The target is tail completion protein gp17 from Pigmentiphaga litoralis: MTIEKDILTTLTAGLGAFVGDRVFVDGAPAGTQTPYVVFTQVGGATFGFLESKAPDKKNGRFQVNAWADTRLAVAPIGRLIEDVLVESPALRATVLTGVSSANNDGVDLHGTQQDFSIWFAS

The starting antibody Fv, numbered sequentially along each chain: VH: EVQLVQSGAEVKKPGESLKISCKGSGYTFTDYVMHWVRQAPGQRLEWMGSIVTFFGKPAYNQKFKDRFVFSLDTSVSTAYLQISSLKAEDTAVYYCARQRSLRLLYWGQGTTVTVSS VL: DIQMTQSPSSVSASVGDRVTITCSASQGISYLLNWYQQKPGKAPKLLIYHASSLQSGVPSRFSGSGSGTDFTLTISSLQPEDFATYYCQYSYYNSYTFGGGTKLEIK

Modelled complex:
Amino acid sequence: MTIEKDILTTLTAGLGAFVGDRVFVDGAPAGTQTPYVVFTQVGGATFGFLESKAPDKKNGRFQVNAWADTRLAVAPIGRLIEDVLVESPALRATVLTGVSSANNDGVDLHGTQQDFSIWFAS
Amino acid sequence: EVQLVQSGAEVKKPGESLKISCKGSGYTFTDYVMHWVRQAPGQRLEWMGSIVTFFGKPAYNQKFKDRFVFSLDTSVSTAYLQISSLKAEDTAVYYCARQRSLRLLYWGQGTTVTVSS
Amino acid sequence: DIQMTQSPSSVSASVGDRVTITCSASQGISYLLNWYQQKPGKAPKLLIYHASSLQSGVPSRFSGSGSGTDFTLTISSLQPEDFATYYCQYSYYNSYTFGGGTKLEIK
Repeated sequence: MTIEKDILTTLTAGLGAFVGDRVFVDGAPAGTQTPYVVFTQVGGATFGFLESKAPDKKNGRFQVNAWADTRLAVAPIGRLIEDVLVESPALRATVLTGVSSANNDGVDLHGTQQDFSIWFAS
Repeated sequence: EVQLVQSGAEVKKPGESLKISCKGSGYTFTDYVMHWVRQAPGQRLEWMGSIVTFFGKPAYNQKFKDRFVFSLDTSVSTAYLQISSLKAEDTAVYYCARQRSLRLLYWGQGTTVTVSS
Repeated sequence: DIQMTQSPSSVSASVGDRVTITCSASQGISYLLNWYQQKPGKAPKLLIYHASSLQSGVPSRFSGSGSGTDFTLTISSLQPEDFATYYCQYSYYNSYTFGGGTKLEIK
């Protein structure tokens, strides 16, 4: 909960000119206007067994998607996601994947996808 | 080298209008949000709002919702601030500033506007 | 909306002094705070972002600290070029609110 709020706050602060309040955990409501951003924790248990930098810290893998009407419209959003997360001193985010294109099956949306390693208090 | 170059000083009378330009160079204009900031003589910096250069979507500080309009001409990499129905209290220096991540990193030199009767 | 309060409004100091300027937010803003320097007749210059990150090209005598509601800008040893007005700023997409400024003057 705390880490999701920190990620949400950080992304909204940096991306809100593009997406307003449309930053979502796990999924966007049906009919959400583009552009918007979604993030989900994926594969966090592997980092939970690894030595953390401190006993009170955990590591999680977070997948972040941006969605827009065109590929050109989504590209600057994807670039800004990386800048905002990596520069955050609270998250200490590390890029795990390059930015890749994503498609939303069954709808005509264009997306970016990128995974990050993020450290948070347990 | 990122540069923001603003149009020159303006002296106006109350009730008139003006349009300040801010030309960006040394970067892809449509990749970054542009901001407008005002500073009245002896006063603090005031955030007026921003415009998403890719979409042309402005967002205004509530204080500046009326008489102030942000616009763009992306073909010449230029942002505009239009002020209508000028008042004496609009006397200020107006800055454009380009966002980088969560900060206003690059600033124009400022445009001094004097409104006097 | 969030208000940013700077203290003091002005400071007189000598070259070589250590100076501390504070900024308080009316509610928690995490690390979303920047510091700017402005000299008379000039545009502001970014010094610190994310409360404590030093902008490239800014001398290491400048440092920032704090999170949540209370933030500090410190100049460890004043130089002649540091006499200016300093502004803190909350950086959130619909609210780039500046503090009232702190004028740093020669004693």

All structures and outcomes here are computational predictions of the interface, not measurements.

What happens with heavy-chain D31L plus light-chain L32Y+Y93S+N94L? D31 forms a salt bridge with target R79, L32 touches target A13, Y93 meets target T12, A13, G16 and G20, and N94 has no steady partner. Predicted binding is improved, and this becomes the incumbent. L31 now rests on target A75 and P76, Y32 adds target T9, and L94 covers target G16 and A17. S93 retains only the backbone hydrogen bond to target A13. Covering small, exposed residues with nonpolar surface probably helps, though no single mutation can take the credit.

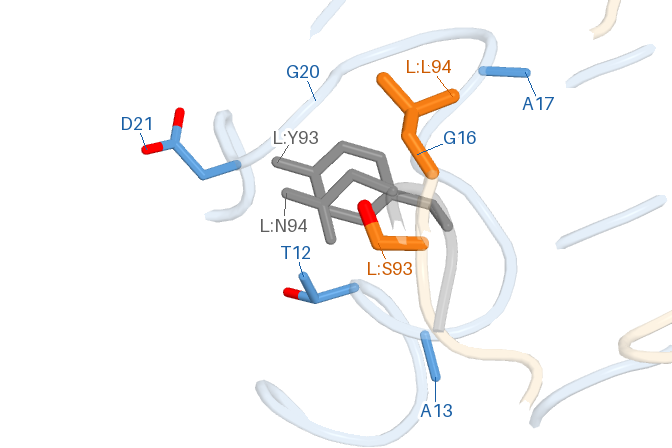
Light-chain Y93S+N94L near target T12, A13, G16 and A17, with old side chains gray, new ones orange and the target blue. These views use one predicted model apiece and draw its polar contacts as dashes; only those that persist from model to model count as bonds in the text.

How about heavy-chain F54L+F55Y with light-chain Y49R+Y92E? F54 lies against target L72 and A73, F55 against A73, and Y92 against T9, T12 and A13, while framework Y49 grazes target E87. The variant ranks far lower, with no reliable predicted complex. Losing the rings at 54 and 92 may strip away useful packing.

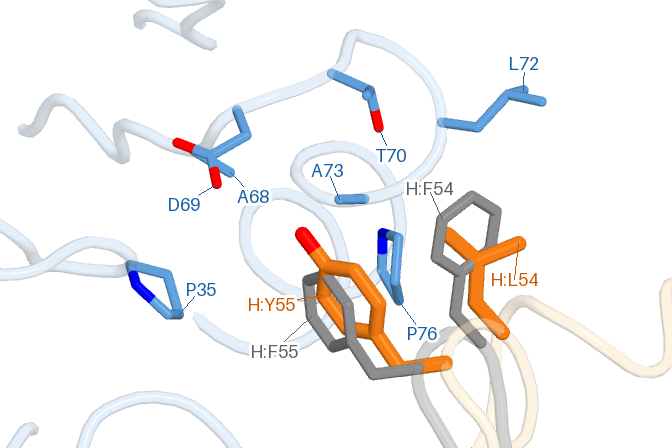
Heavy-chain F54L+F55Y beside target L72, A73 and P76.

What does heavy-chain S50D+R103L do? S50 sits at the edge of target A17, and R103 makes a salt bridge with target E87. The pair is predicted to be very harmful, leaving the binding mode uncertain. Aspartate may be costly to bury beside alanine, and leucine cannot hydrogen-bond to glutamate.

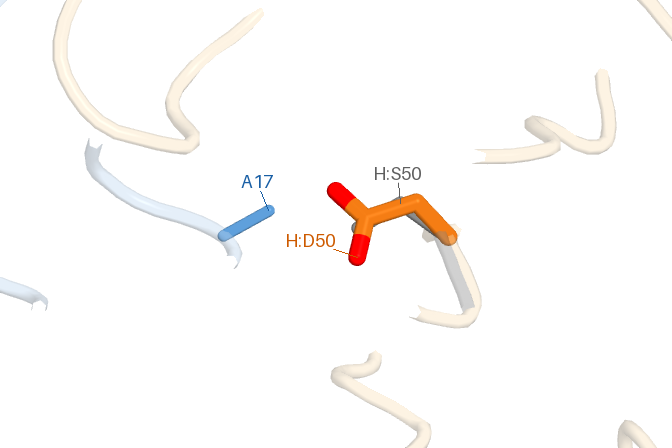
Heavy-chain S50D near target A17, laid onto the incumbent's pose.

Is there room for heavy-chain L102H with light-chain Y32W+Y49Q+S93R? L102 contacts target A13 and G14, Y32 and S93 also meet target A13, and Y49 skims target E87. This ranks much worse, and no dependable pose emerges. Bulkier or more polar side chains converging on one alanine could crowd it.

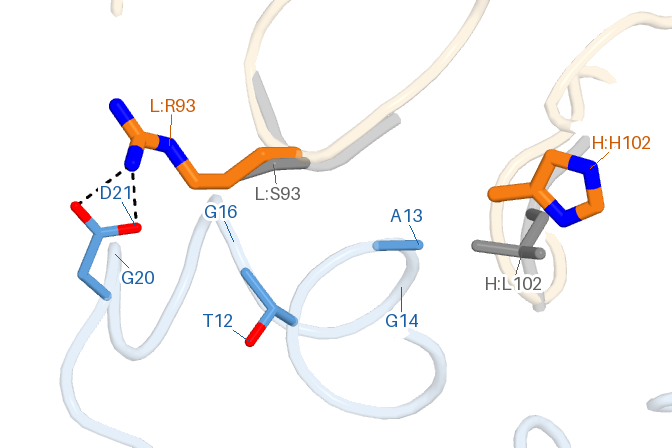
Light-chain S93R and heavy-chain L102H around target T12, A13, G14 and G16.

What about light-chain Y32E+L94M? Y32 covers target T9 and A13, and L94 covers target G16 and A17. Predicted binding is far weaker, without a trustworthy structure. Replacing a ring with a charge on this uncharged patch seems the likelier cause, but the methionine is not tested separately.

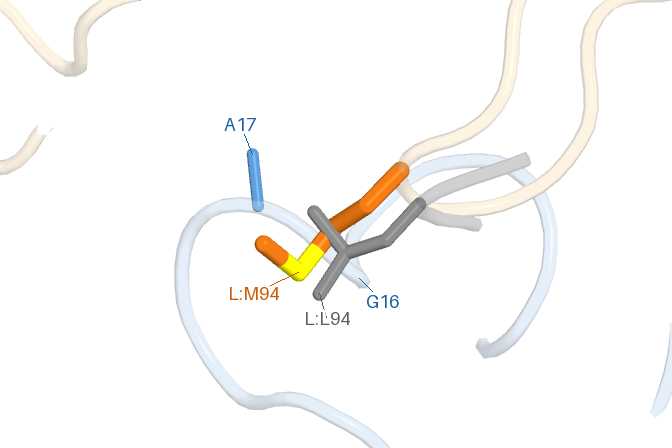
Light-chain L94M beside target G16 and A17.

What does heavy-chain V33Y do on its own? The valine, in CDR-H1, nestles against target A17 and F18. The design ranks far lower and has no convincing placement on the target. This loss belongs to one mutation, and suggests a space that fits valine but not a large ring.

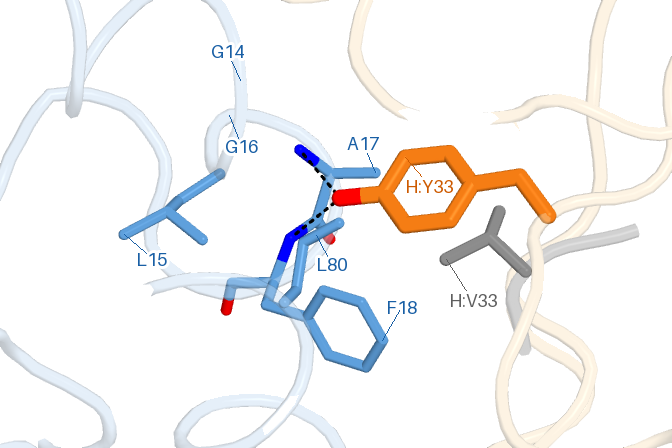
Heavy-chain V33Y near target A17 and F18.

How does light-chain Y31W+Y92F fare? Y31 hydrogen-bonds to target S88 and leans on P89 and A90, while Y92 spans target T9, T12 and A13. The swaps are predicted to be harmless, and the incumbent stays. Both new rings keep the packing, although the bond to target S88 goes, as does one from heavy-chain Q99 to the target G14 backbone. The rings appear to matter more than their hydroxyls.

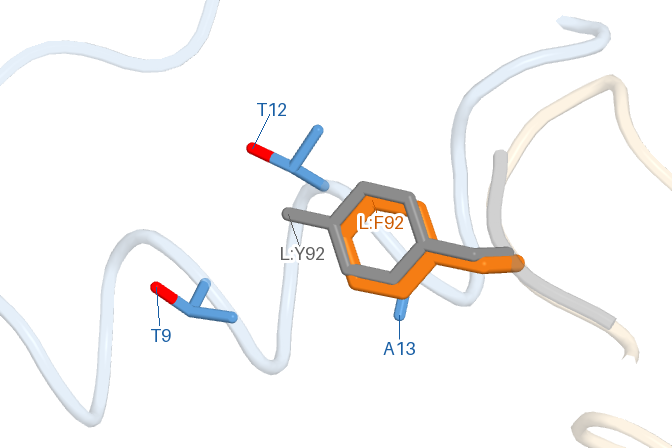
Light-chain Y92F against target T9, T12 and A13.

What follows from heavy-chain Y32R+R100K with light-chain Y31R+Y92R? Heavy-chain Y32 touches and hydrogen-bonds to target R79, and R100 pairs with target D83 and E87. The light-chain tyrosines hold the patches just described. Predicted binding is sharply reduced, and the pose is unresolved. Three rings become positive charges, one beside target R79, so lost packing and repulsion are both plausible.

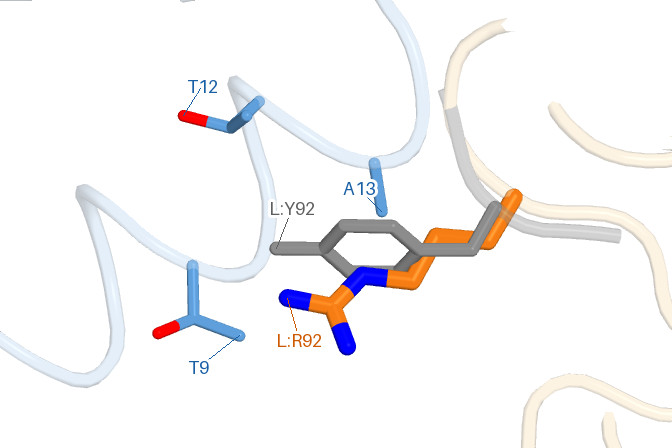
Light-chain Y92R near target T9, T12 and A13.

Does light-chain Y49K change anything? This framework tyrosine only brushes target E87. Predicted binding is essentially unchanged, so the mutation is not kept. Lysine remains just as peripheral and forms no salt bridge: an opposite charge nearby does not guarantee a pairing.

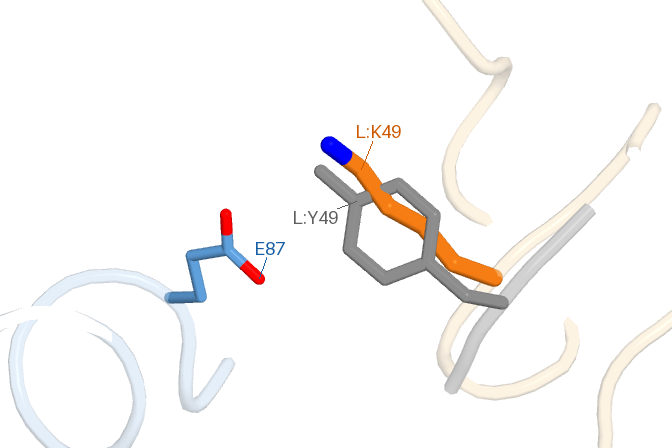
Light-chain K49 and the original tyrosine, from mutation Y49K, near target E87.

Where does heavy-chain T28D+L31D+R103G with light-chain S93Y lead? T28 has no stable contact, L31 touches target A75 and P76, R103 pairs with target E87, and S93 bonds to the target A13 backbone. The combination ranks far worse, with no credible complex. It undoes two first-round mutations and removes a partner of target E87, any of which might contribute.

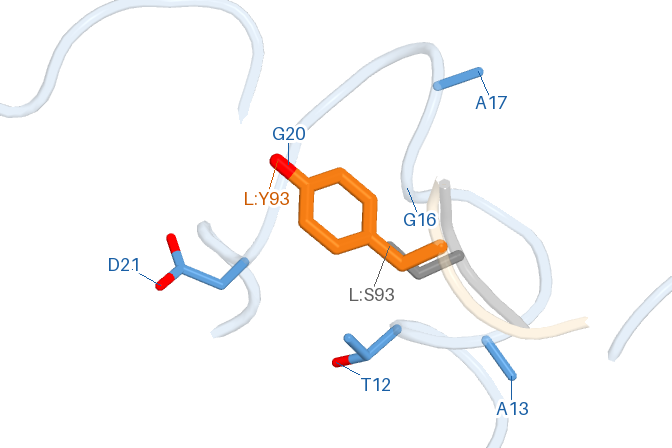
Light-chain S93Y near target T12, A13, G16 and G20.

How does the interface take heavy-chain L31F+V52F+S101Y+R103H? L31 meets target A75 and P76, V52 meets target A17 and F18, and both S101 and R103 engage target E87. Predicted binding is much weaker, and the docking is uncertain. Crowding is a reasonable guess, especially where rings replace the small valine and serine.

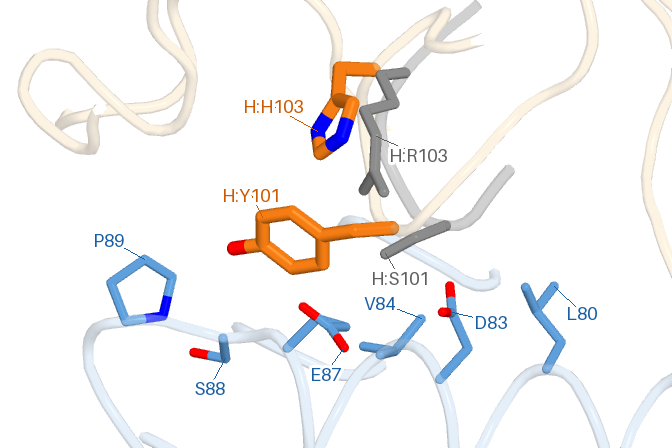
Heavy-chain S101Y+R103H near target D83, V84 and E87.

What about heavy-chain R103Y alone? The CDR-H3 arginine forms a salt bridge with target E87. This mutation is predicted to be helpful and joins the incumbent. Tyrosine both hydrogen-bonds to the glutamate and lies against it, a combination that apparently outweighs the charge pair. Leucine, glycine and histidine may not offer the same fit, though each came with other mutations.

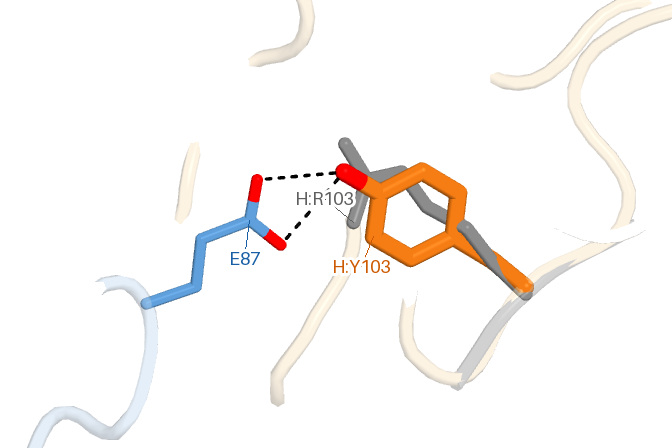
Heavy-chain R103Y beside target E87.

What comes of heavy-chain F55V with light-chain L94F? F55 touches target A73, and L94 sits over target G16 and A17. The variant ranks lower. V55 loses steady contact, while F94 reaches only the partners leucine already had. The larger ring may fit less well, but the two effects cannot be separated.

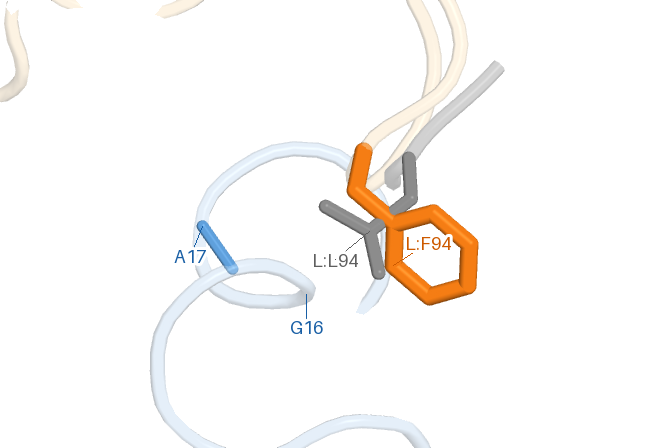
Light-chain L94F over target G16 and A17.

Does heavy-chain R100K matter? The arginine forms salt bridges with target D83 and E87. Predicted binding is about the same, and the incumbent stands. Lysine keeps only the bridge to E87, suggesting that the one to D83 adds little.

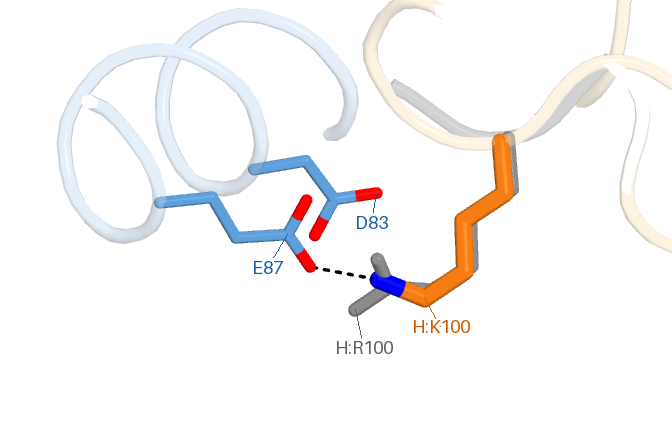
Heavy-chain R100K near target D83 and E87.

And heavy-chain F55D+R100G? These replace the ring touching target A73 and the arginine bridging target D83 and E87. Predicted binding is stronger, making this the incumbent. D55 has no steady partner, G100 just grazes target L80, and neighboring heavy-chain S101 now settles against target D83. Glycine may let CDR-H3 sit closer, though neither mutation is isolated. Since position 55 loses its contact here too, the earlier F55V+L94F decline may owe more to L94F.

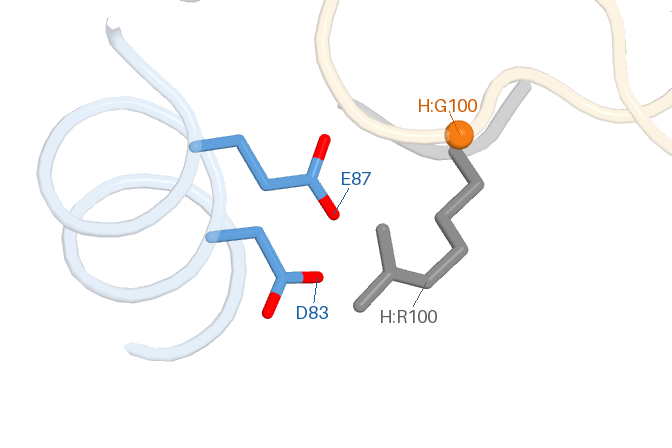
Heavy-chain R100G near target D83 and E87.

What is the effect of heavy-chain Y103N with light-chain S93Y? Y103 contacts and hydrogen-bonds to target E87, and S93 makes a backbone bond to target A13. The pair ranks worse. The shorter N103 hardly reaches the glutamate. Y93 keeps its backbone bond, touches target G16 and G20 and bonds to the target D21 backbone, but light-chain Y92 loses target T12. Those additions apparently fail to offset the losses.

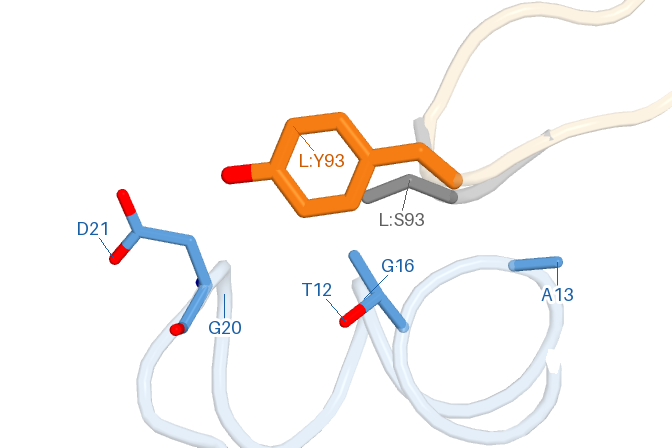
Light-chain S93Y near target T12, A13, G16, G20 and D21.

The best design carries heavy-chain D31L+F55D+R100G+R103Y and light-chain L32Y+Y93S+N94L. It ranks far higher than the start and has a confidently predicted interface: VH: EVQLVQSGAEVKKPGESLKISCKGSGYTFTLYVMHWVRQAPGQRLEWMGSIVTFDGKPAYNQKFKDRFVFSLDTSVSTAYLQISSLKAEDTAVYYCARQGSLYLLYWGQGTTVTVSS VL: DIQMTQSPSSVSASVGDRVTITCSASQGISYYLNWYQQKPGKAPKLLIYHASSLQSGVPSRFSGSGSGTDFTLTISSLQPEDFATYYCQYSYSLSYTFGGGTKLEIK

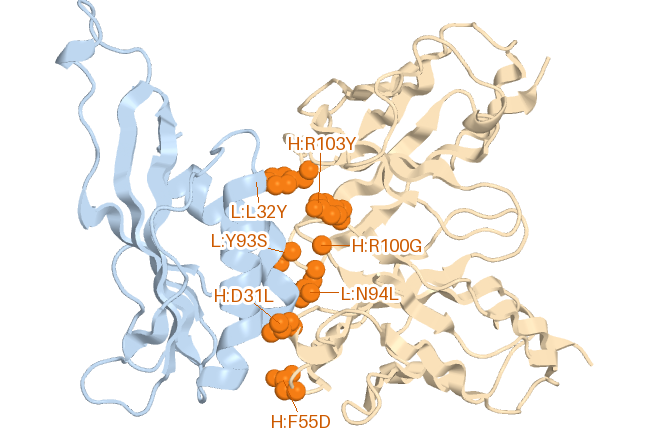
The whole final complex, with the target pale blue, the binder pale orange and changed side chains as orange spheres.

Against this target, the predictions favor close, mostly uncharged packing on the helices. Target T9 through F18 takes rings at light-chain 32 and 92, leucines at light-chain 94 and heavy-chain 102, and compact valines at heavy-chain 33 and 52, with a small serine at light-chain 93 supplying a backbone bond. Heavy-chain F54, L31 and Y32 cover the target stretch from L72 to R79, and a ring at light-chain 31 covers target P89 and A90.

Target E87 is the polar anchor, and the predictions favor hydrogen bonds to it from heavy-chain S101 and Y103, with light-chain H50 holding its backbone. The starting salt bridges all appear dispensable, and the top design has glycine at heavy-chain 100.

The clearest thing to avoid is a bulky ring at heavy-chain 33. Variants that put charges in place of the light-chain rings at 31, 32 or 92, or enlarge several contact residues together, also rank poorly, although their individual mutations are not tested alone.